Student: The target is a Gnk2-homologous domain-containing protein from Myrtoideae, possibly a single domain of it: MATFQRIATIASAIFFTFHVARGKPDTTLVAKVCNGAKYSPWSTYDYNIGQVLDCLFDFTADSGFNKYCQSTGDDNKCYGHAACNGAISHSDCTTCLREAWKYIFDGCIYSIGAQVQLKDCRIRYEQYPFTE

The starting binder is a nanobody, numbered sequentially along its chain: QVQLVESGGGLVQAGDSLRVSCAGSGFTSSIRRVGWFRQAPGKEREFVASINRHGFTYYADSVRGRFTISRDNAESMMYLQMNSLKPEDTAVYYCAAQLRDDETSNGTWAGAYWGQGTQVTVSS

Folding the sequences together gives this model.
């Protein structure tokens, strides 16, 4: 007697898993706030923003979708925070944060502090330590 | 052993376009950002443009809308396309790179790696 192995269970599990997969984050703009004061694009503070941005993009998803970063050293420190909707993938979190930074770049260019809230993520940076 | 070599400078007329290039080698860690600076005779070196590892571009107000920075990561090349050139764009143009390790950047562009410069002259 031949024993049949059921392939339908594997196909059903694959289909169900695929049905839950998401393609992209919701990057709809909710709010944007810019500090009116500006920094110089070649200053120490400009470099320090870059350190914070690298930290937030590299580590927010892997840190429970919620990360505080700060620049190194004691000179003109920058402090940042990012968070993502817990229901999106790690890669979608990073994608959302990049889109949030585009809103800052386009609308708050050179601001000493800014924040953007999108539907699925937020990013903020300031010259002073903060929690939110 | 980090080396940055600029090329593509020259003499052009006002209104012309010119593209300068920067070839990089010898990197010991990943690049945080690369940029272009320029120095006119008797003036301090000034920021022109930069591009970071995430692809965001930054420009001095005097060049915004006329200059475009780009890079080709596969070939370790960075470019500055300069359109609608003016006599006040006359300068030596320097390529600079900041690595992600703290030893080279010292947290400033002054601690970055620099190329030798390429002359751009715009006649009126």
């Amino acid at each position: 007697m031949a024993t049949f192995q059921r392939i339908a269970t594997i196909a059903s599990a694959i289909f169900f898993t695929f049905h839950v997969a998401r393609g992209k984050p919701d990057t709809t703009l909710v709010a944007k706030v810019c500090n009116g004061a500006k920094y110089s694009p070649w200053s120490t503070y400009d470099y320090n923003i870059g350190q914070v941005l690298d930290c937030l993009f590299d580590f927010t998803a892997d840190s429970g979708f919620n990360k505080y970063c700060q620049s190194t050293g004691d000179d003109n420190k920058c402090y940042g925070h990012a968070a993502c909707n817990g229901a999106i993938s790690h890669s979608d979190c990073t994608t959302c944060l990049r889109e949030a930074w585009k809103y800052i770049f386009d609308g708050c260019i050179y601001s000493i502090g800014a924040q953007v809230q999108l539907k699925d993520c937020r990013i903020r940076y300031e010259q002073y330590p903060f929690t939110e | 052993q980090v080396q940055l070599v600029e090329s593509g400078g020259g003499l052009v007329q006002a209104g012309d376009s010119l593209r300068v290039s920067c070839a990089g080698s010898g990197f010991t860690s990943s690049i945080r950002r690369v940029g272009w600076f320029r120095q006119a005779p008797g003036k301090e070196r000034e920021f022109v443009a930069s591009i970071n590892r995430h692809g965001f571009t930054y420009y001095a107000d005097s060049v915004r809308g006329r200059f475009t920075i780009s890079r080709d990561n596969a070939e370790s090349m960075m470019y500055l396309q300069m359109n609608s050139l003016k006599p006040e764009d006359t300068a030596v143009y320097y390529c600079a790179a900041q690595l992600r390790d703290d030893e080279t950047s010292n947290g400033t562009w002054a601690g970055a790696y620099w190329g030798q410069g390429t002359q751009v002259t715009v006649s009126s």

Tutor: The structures and outcomes here are computed by a structural model, so they are plausible but unmeasured.

Student: What does R100Y/G107I do in the binder's CDR3?

Tutor: Arg100 forms a salt bridge with target Asp58, while Gly107 grazes target Thr44 and Tyr47. By the model, this candidate is far less likely to bind than the start, which remains the baseline. It has no reliable pose. Lost charge or added bulk could be responsible.

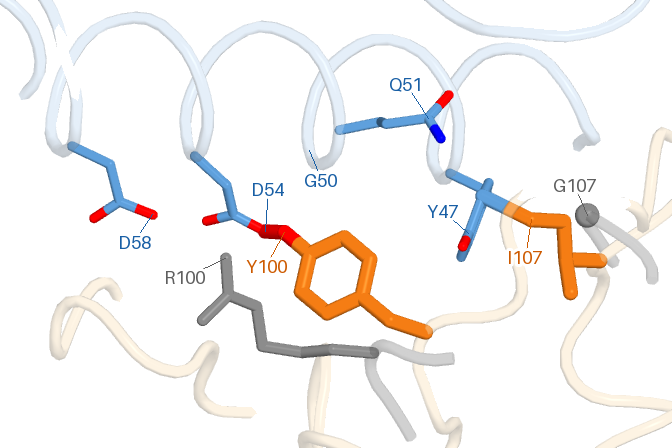
R100Y/G107I near target Tyr47, Asp54 and Asp58, with old side chains gray, new ones orange and target residues blue. Only one of the repeated predictions is pictured each time, with dashes for its possible hydrogen bonds; the discussion ignores those that don't recur across predictions.

Student: What about Y59E, in CDR2?

Tutor: Tyr59 hydrogen-bonds through its backbone to target Tyr110. The calculation strongly disfavors the edit and cannot place the binder with confidence. Glutamate has the same backbone, so that contact does not explain the result.

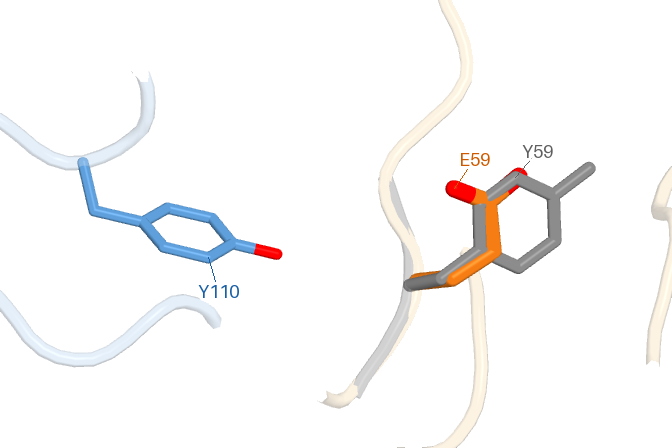
Y59E laid onto the baseline pose, beside target Tyr110.

Student: And T57F, in the same loop?

Tutor: Thr57 only brushes target Phe105. With phenylalanine there, predicted binding is much less likely. No dependable pose emerges, but a large ring may not fit where the small threonine sits.

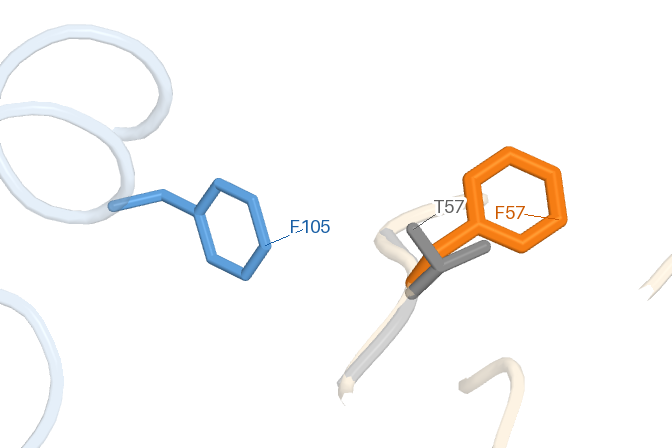
T57F overlaid on the baseline pose, with target Phe105.

Student: How does Y58I/R100H fare?

Tutor: Tyr58, in CDR2, rests against target Phe105, and Arg100 pairs with target Asp58. This candidate is heavily disfavored by the calculation, and its placement is uncertain. It gives up both an aromatic ring and a dependable positive charge, since histidine is mostly neutral. Either might matter.

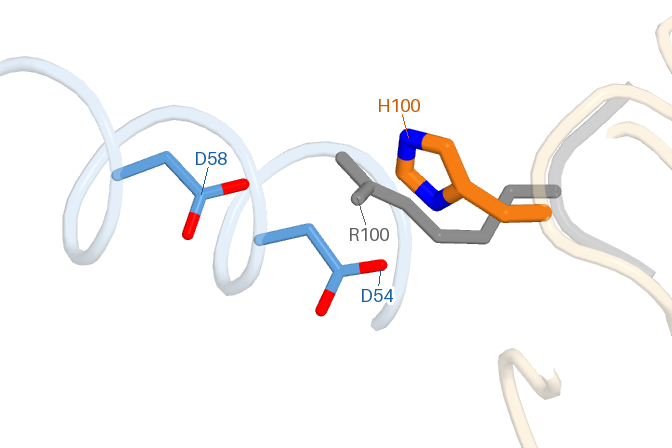
R100H laid onto the baseline pose, near target Asp54 and Asp58.

Student: What does R100S do alone?

Tutor: It isolates the arginine that bridges to target Asp58. The model rates binding far less likely and offers no trustworthy pose. Serine, tyrosine and histidine all lack arginine's long, positively charged arm, which probably suits this acidic stretch of target helix.

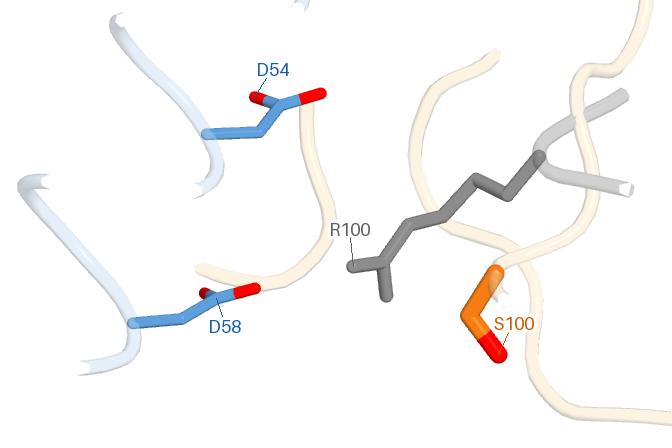
R100S with target Asp54 and Asp58.

Student: What happens with S50R, in CDR2?

Tutor: Ser50 has no consistent contact with the target. The calculation favors this candidate, and it becomes the baseline. Arg50 forms a salt bridge with target Asp46, apparently reaching a charge that serine is too short to meet. Elsewhere, binder Arg32 now lies against target Gly50, binder Tyr58 meets target Tyr39, and binder Arg33 hydrogen-bonds to the backbone of target Pro41.

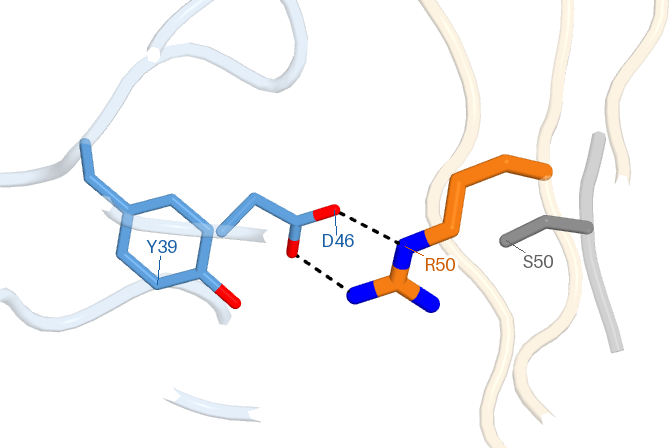
S50R with target Tyr39 and Asp46.

Student: And R33K, in CDR1?

Tutor: Besides that backbone bond, Arg33 has a salt bridge with target Asp46 and leans on target Tyr47. The lysine version is much less likely to bind, by the model, and has no clear pose. The charge is unchanged, so side-chain shape or hydrogen-bonding geometry may be the issue.

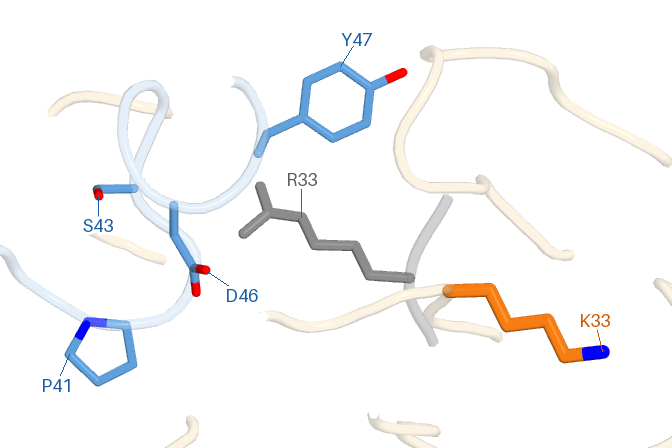
R33K among target Pro41, Ser43, Asp46 and Tyr47.

Student: What does F56I do in CDR2?

Tutor: Phe56 nestles against Trp101, Lys102 and Phe105 on a target helix. Isoleucine is strongly disfavored by the calculation, with no reliable contacts to inspect. A flat ring presumably covers this aromatic patch better than a smaller, branched hydrophobe.

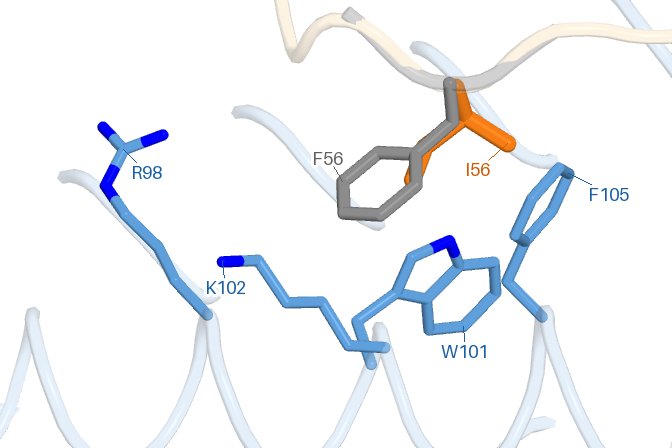
F56I overlaid on the baseline pose, facing target Trp101, Lys102 and Phe105.

Student: How about N52T/T104Y?

Tutor: Asn52, in CDR2, just reaches target Leu53, and Thr104, in CDR3, makes no lasting contact. The model finds this candidate more likely to bind, so both edits join the baseline. Neither new side chain steadily engages the target. Binder Arg33, however, trades its bond to target Pro41 for bonds to the backbone of target Trp42 and Ser43, and settles against Trp42. The benefit may be indirect, and neither edit can be credited alone.

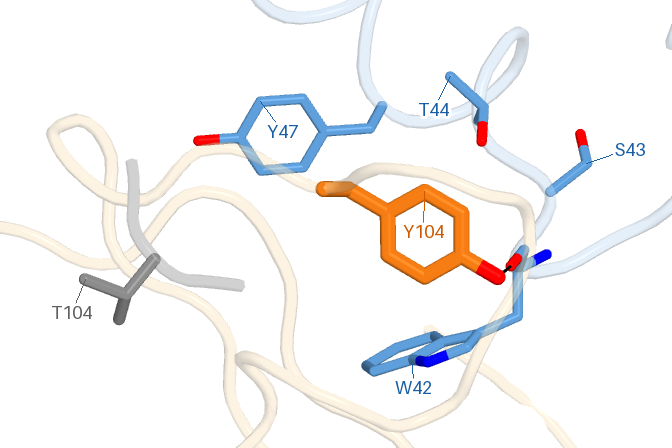
T104Y near target Trp42, Ser43, Thr44 and Tyr47, with the old binder laid onto the new pose.

Student: What comes of R50E/D101E?

Tutor: Binder Arg50 now bridges to target Asp46, hydrogen-bonds to Tyr39 and lies against Trp42. Asp101, in CDR3, skims target Tyr47. Computed binding becomes far less likely, and no firm pose results. A negative charge facing target Asp46 is the likely problem, though D101E may contribute.

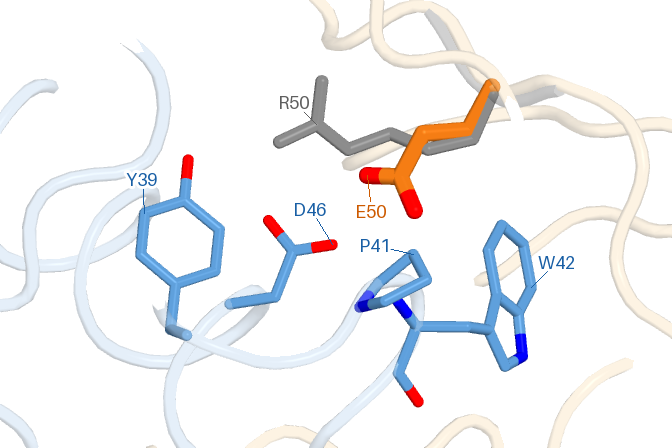
R50E laid onto the baseline pose, near target Tyr39, Trp42 and Asp46.

Student: And R32E/R50G?

Tutor: Arg32, in CDR1, lies along target Tyr47, Gly50 and Gln51, bonds to the Gly50 backbone and pairs with Asp54. Binder Arg50 holds target Tyr39, Trp42 and Asp46. The calculation disfavors the pair by a wide margin. The pose shifts: Glu32 still touches target Tyr47 but sits near the like charge of Asp54, and the new glycine has no steady partner. Binder Arg33 loses its bonds to target Trp42 and Ser43, gaining one to the Asp46 backbone. Repulsion and the missing salt bridges plausibly add up.

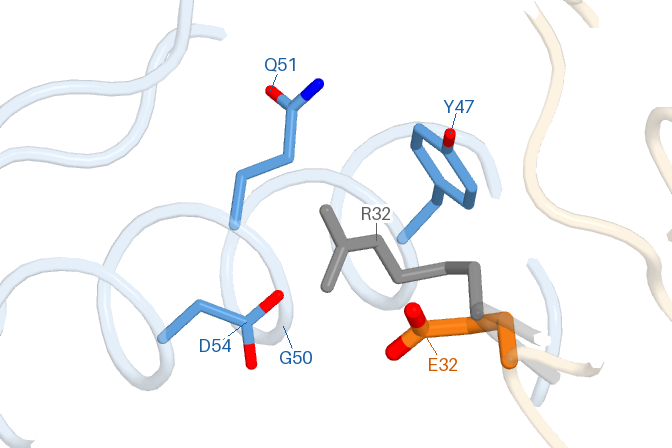
R32E with target Tyr47, Gly50, Gln51 and Asp54.

Student: What does Y58Q do?

Tutor: In this baseline, Tyr58 bonds to the backbone of target Tyr39 and fits against Tyr39, Ser40, Pro41 and Tyr110. The candidate is less likely to bind, by the model. Gln58 keeps only the Tyr110 contact, and gains elsewhere, including a salt bridge from binder Arg53 to target Asp58, do not compensate. The tyrosine seems to span two target loops in a way glutamine cannot.

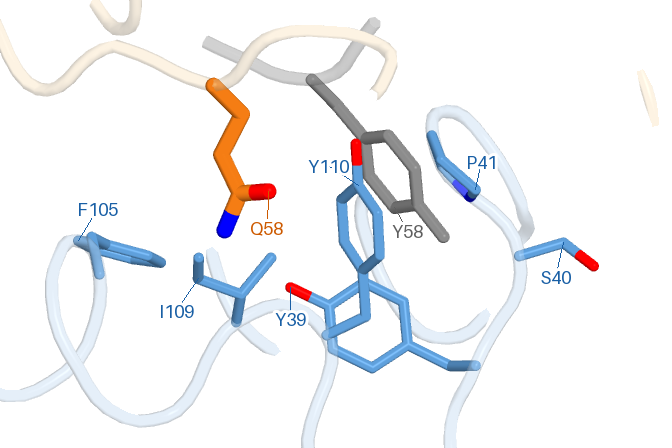
Y58Q among target Tyr39, Ser40, Pro41 and Tyr110.

Student: How does R33Q/R50S compare?

Tutor: Both arginines pair with target Asp46 and touch Trp42. The calculation strongly disfavors replacing them together, leaving the pose unresolved. Target Asp46 would lose both positive partners, a plausible cause, though this candidate cannot separate the edits.

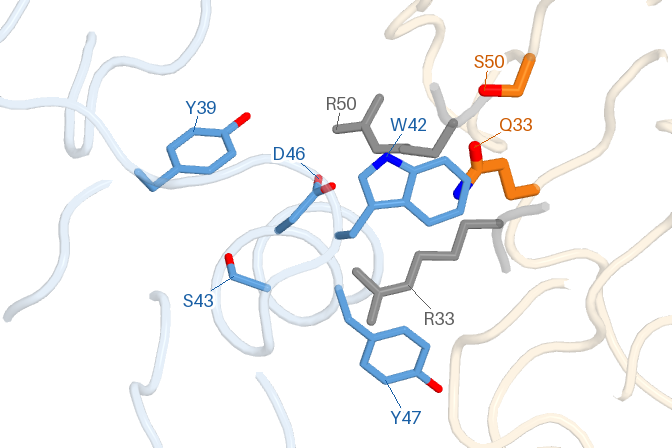
R33Q/R50S with target Tyr39, Trp42, Asp46 and Tyr47.

Student: What about R32Q/D102S?

Tutor: Arg32 has its salt bridge to target Asp54 and its contacts along that helix. Asp102, in CDR3, bonds through its backbone to target Tyr47. Favored by the calculation, this candidate becomes the baseline. Gln32 hydrogen-bonds to target Asp54 and still covers Tyr47 and Gly50. Ser102 keeps the backbone bond and also presses against Tyr47, while binder Tyr104 reaches target Asp75. A neutral donor appears sufficient at position 32, and shedding an aspartate may help near an acidic surface, but each edit's share is unknown.

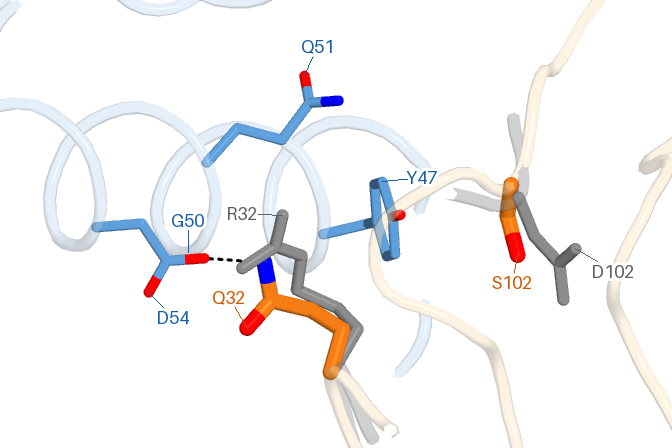
R32Q/D102S with target Tyr47, Gly50, Gln51 and Asp54.

Student: And Y58Q/Y104E?

Tutor: Tyr58 still spans the target's Tyr39 and Tyr110 loops, and Tyr104 rests on target Thr44 and Asp75. Binding is far less likely in the model, which settles on no pose. Y58Q is already disfavored alone in the previous baseline, and a glutamate near target Asp75 may add repulsion.

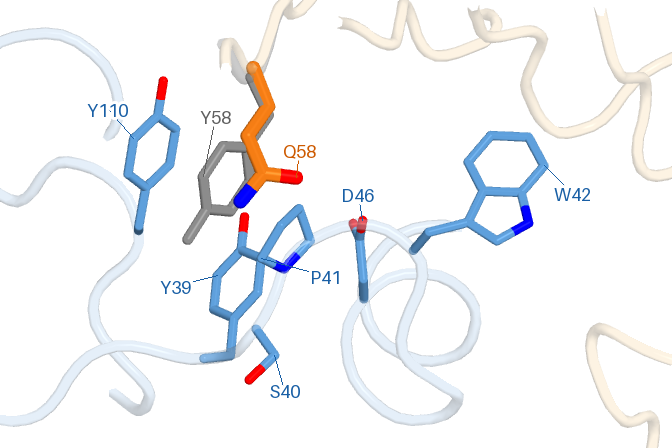
Y58Q overlaid on the baseline pose, near target Tyr39, Ser40, Pro41 and Tyr110.

Student: What does R33Q do by itself?

Tutor: Arg33 bonds to the backbone of target Trp42 and Ser43, touches Trp42 and Tyr47, and pairs with Asp46. By the model, this candidate is about as likely to bind as the baseline, which stays. Gln33 retains only its packing against Trp42. Binder Gln32 and Ser102 also lose their hydrogen bonds, and Arg100 its bridge to target Asp58, so the contacts do not explain the tie. Binder Arg50 may satisfy target Asp46 alone, which would fit R33Q/R50S, but why lysine fares so differently in an earlier baseline is unclear.

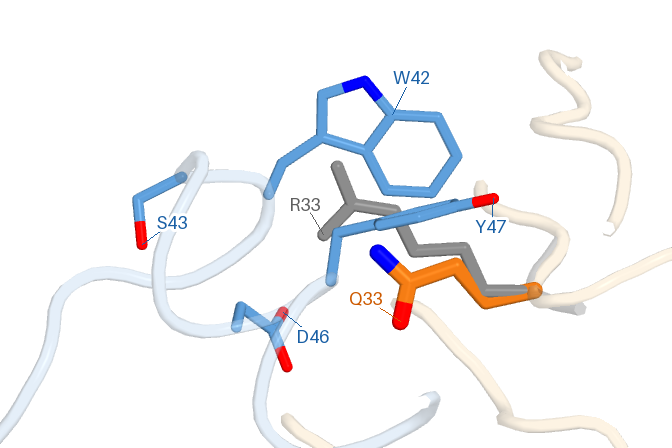
R33Q with target Trp42, Ser43, Asp46 and Tyr47.

Student: Which design is best overall?

Tutor: The one carrying R32Q/S50R/N52T/D102S/T104Y, which has a confidently modelled interface and is predicted to be far more likely to bind than the start: QVQLVESGGGLVQAGDSLRVSCAGSGFTSSIQRVGWFRQAPGKEREFVARITRHGFTYYADSVRGRFTISRDNAESMMYLQMNSLKPEDTAVYYCAAQLRDSEYSNGTWAGAYWGQGTQVTVSS

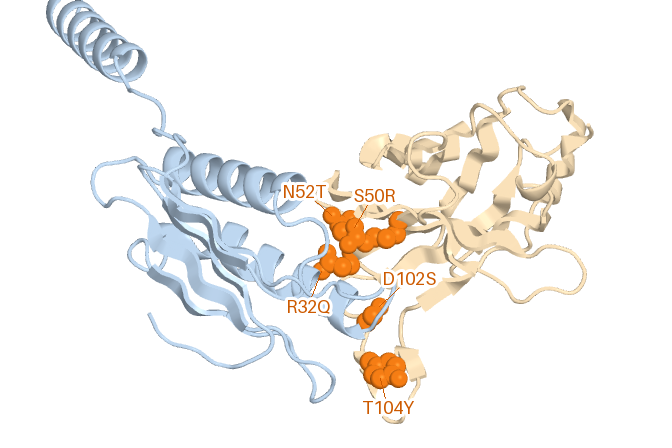
The whole final complex, with the target pale blue, the binder pale orange and side chains that differ from the start as orange spheres.

Student: So what does this target want from a binder?

Tutor: The predictions favor positive or hydrogen-bonding partners along its acidic helix: arginine at binder position 50 for target Asp46, arginine at 100 for Asp54 and Asp58, and glutamine or arginine at 32 for Asp54. Position 33 takes arginine, or glutamine in the final design, where Arg50 is present.

They also favor aromatic rings, with binder Phe56 on target Trp101 and Phe105, and binder Tyr58 between target Tyr39 and Tyr110. Framework Phe37 and Phe47 cover target Trp42, though no candidate tests them, and the CDR3 backbone bonds to target Tyr47.

The calculation argues against lysine at binder position 33, phenylalanine at 57 and glutamate at 59. On the evidence of paired edits, it also disfavors glutamate at 32, 50 and 104, where the binder faces the target's own negative charges.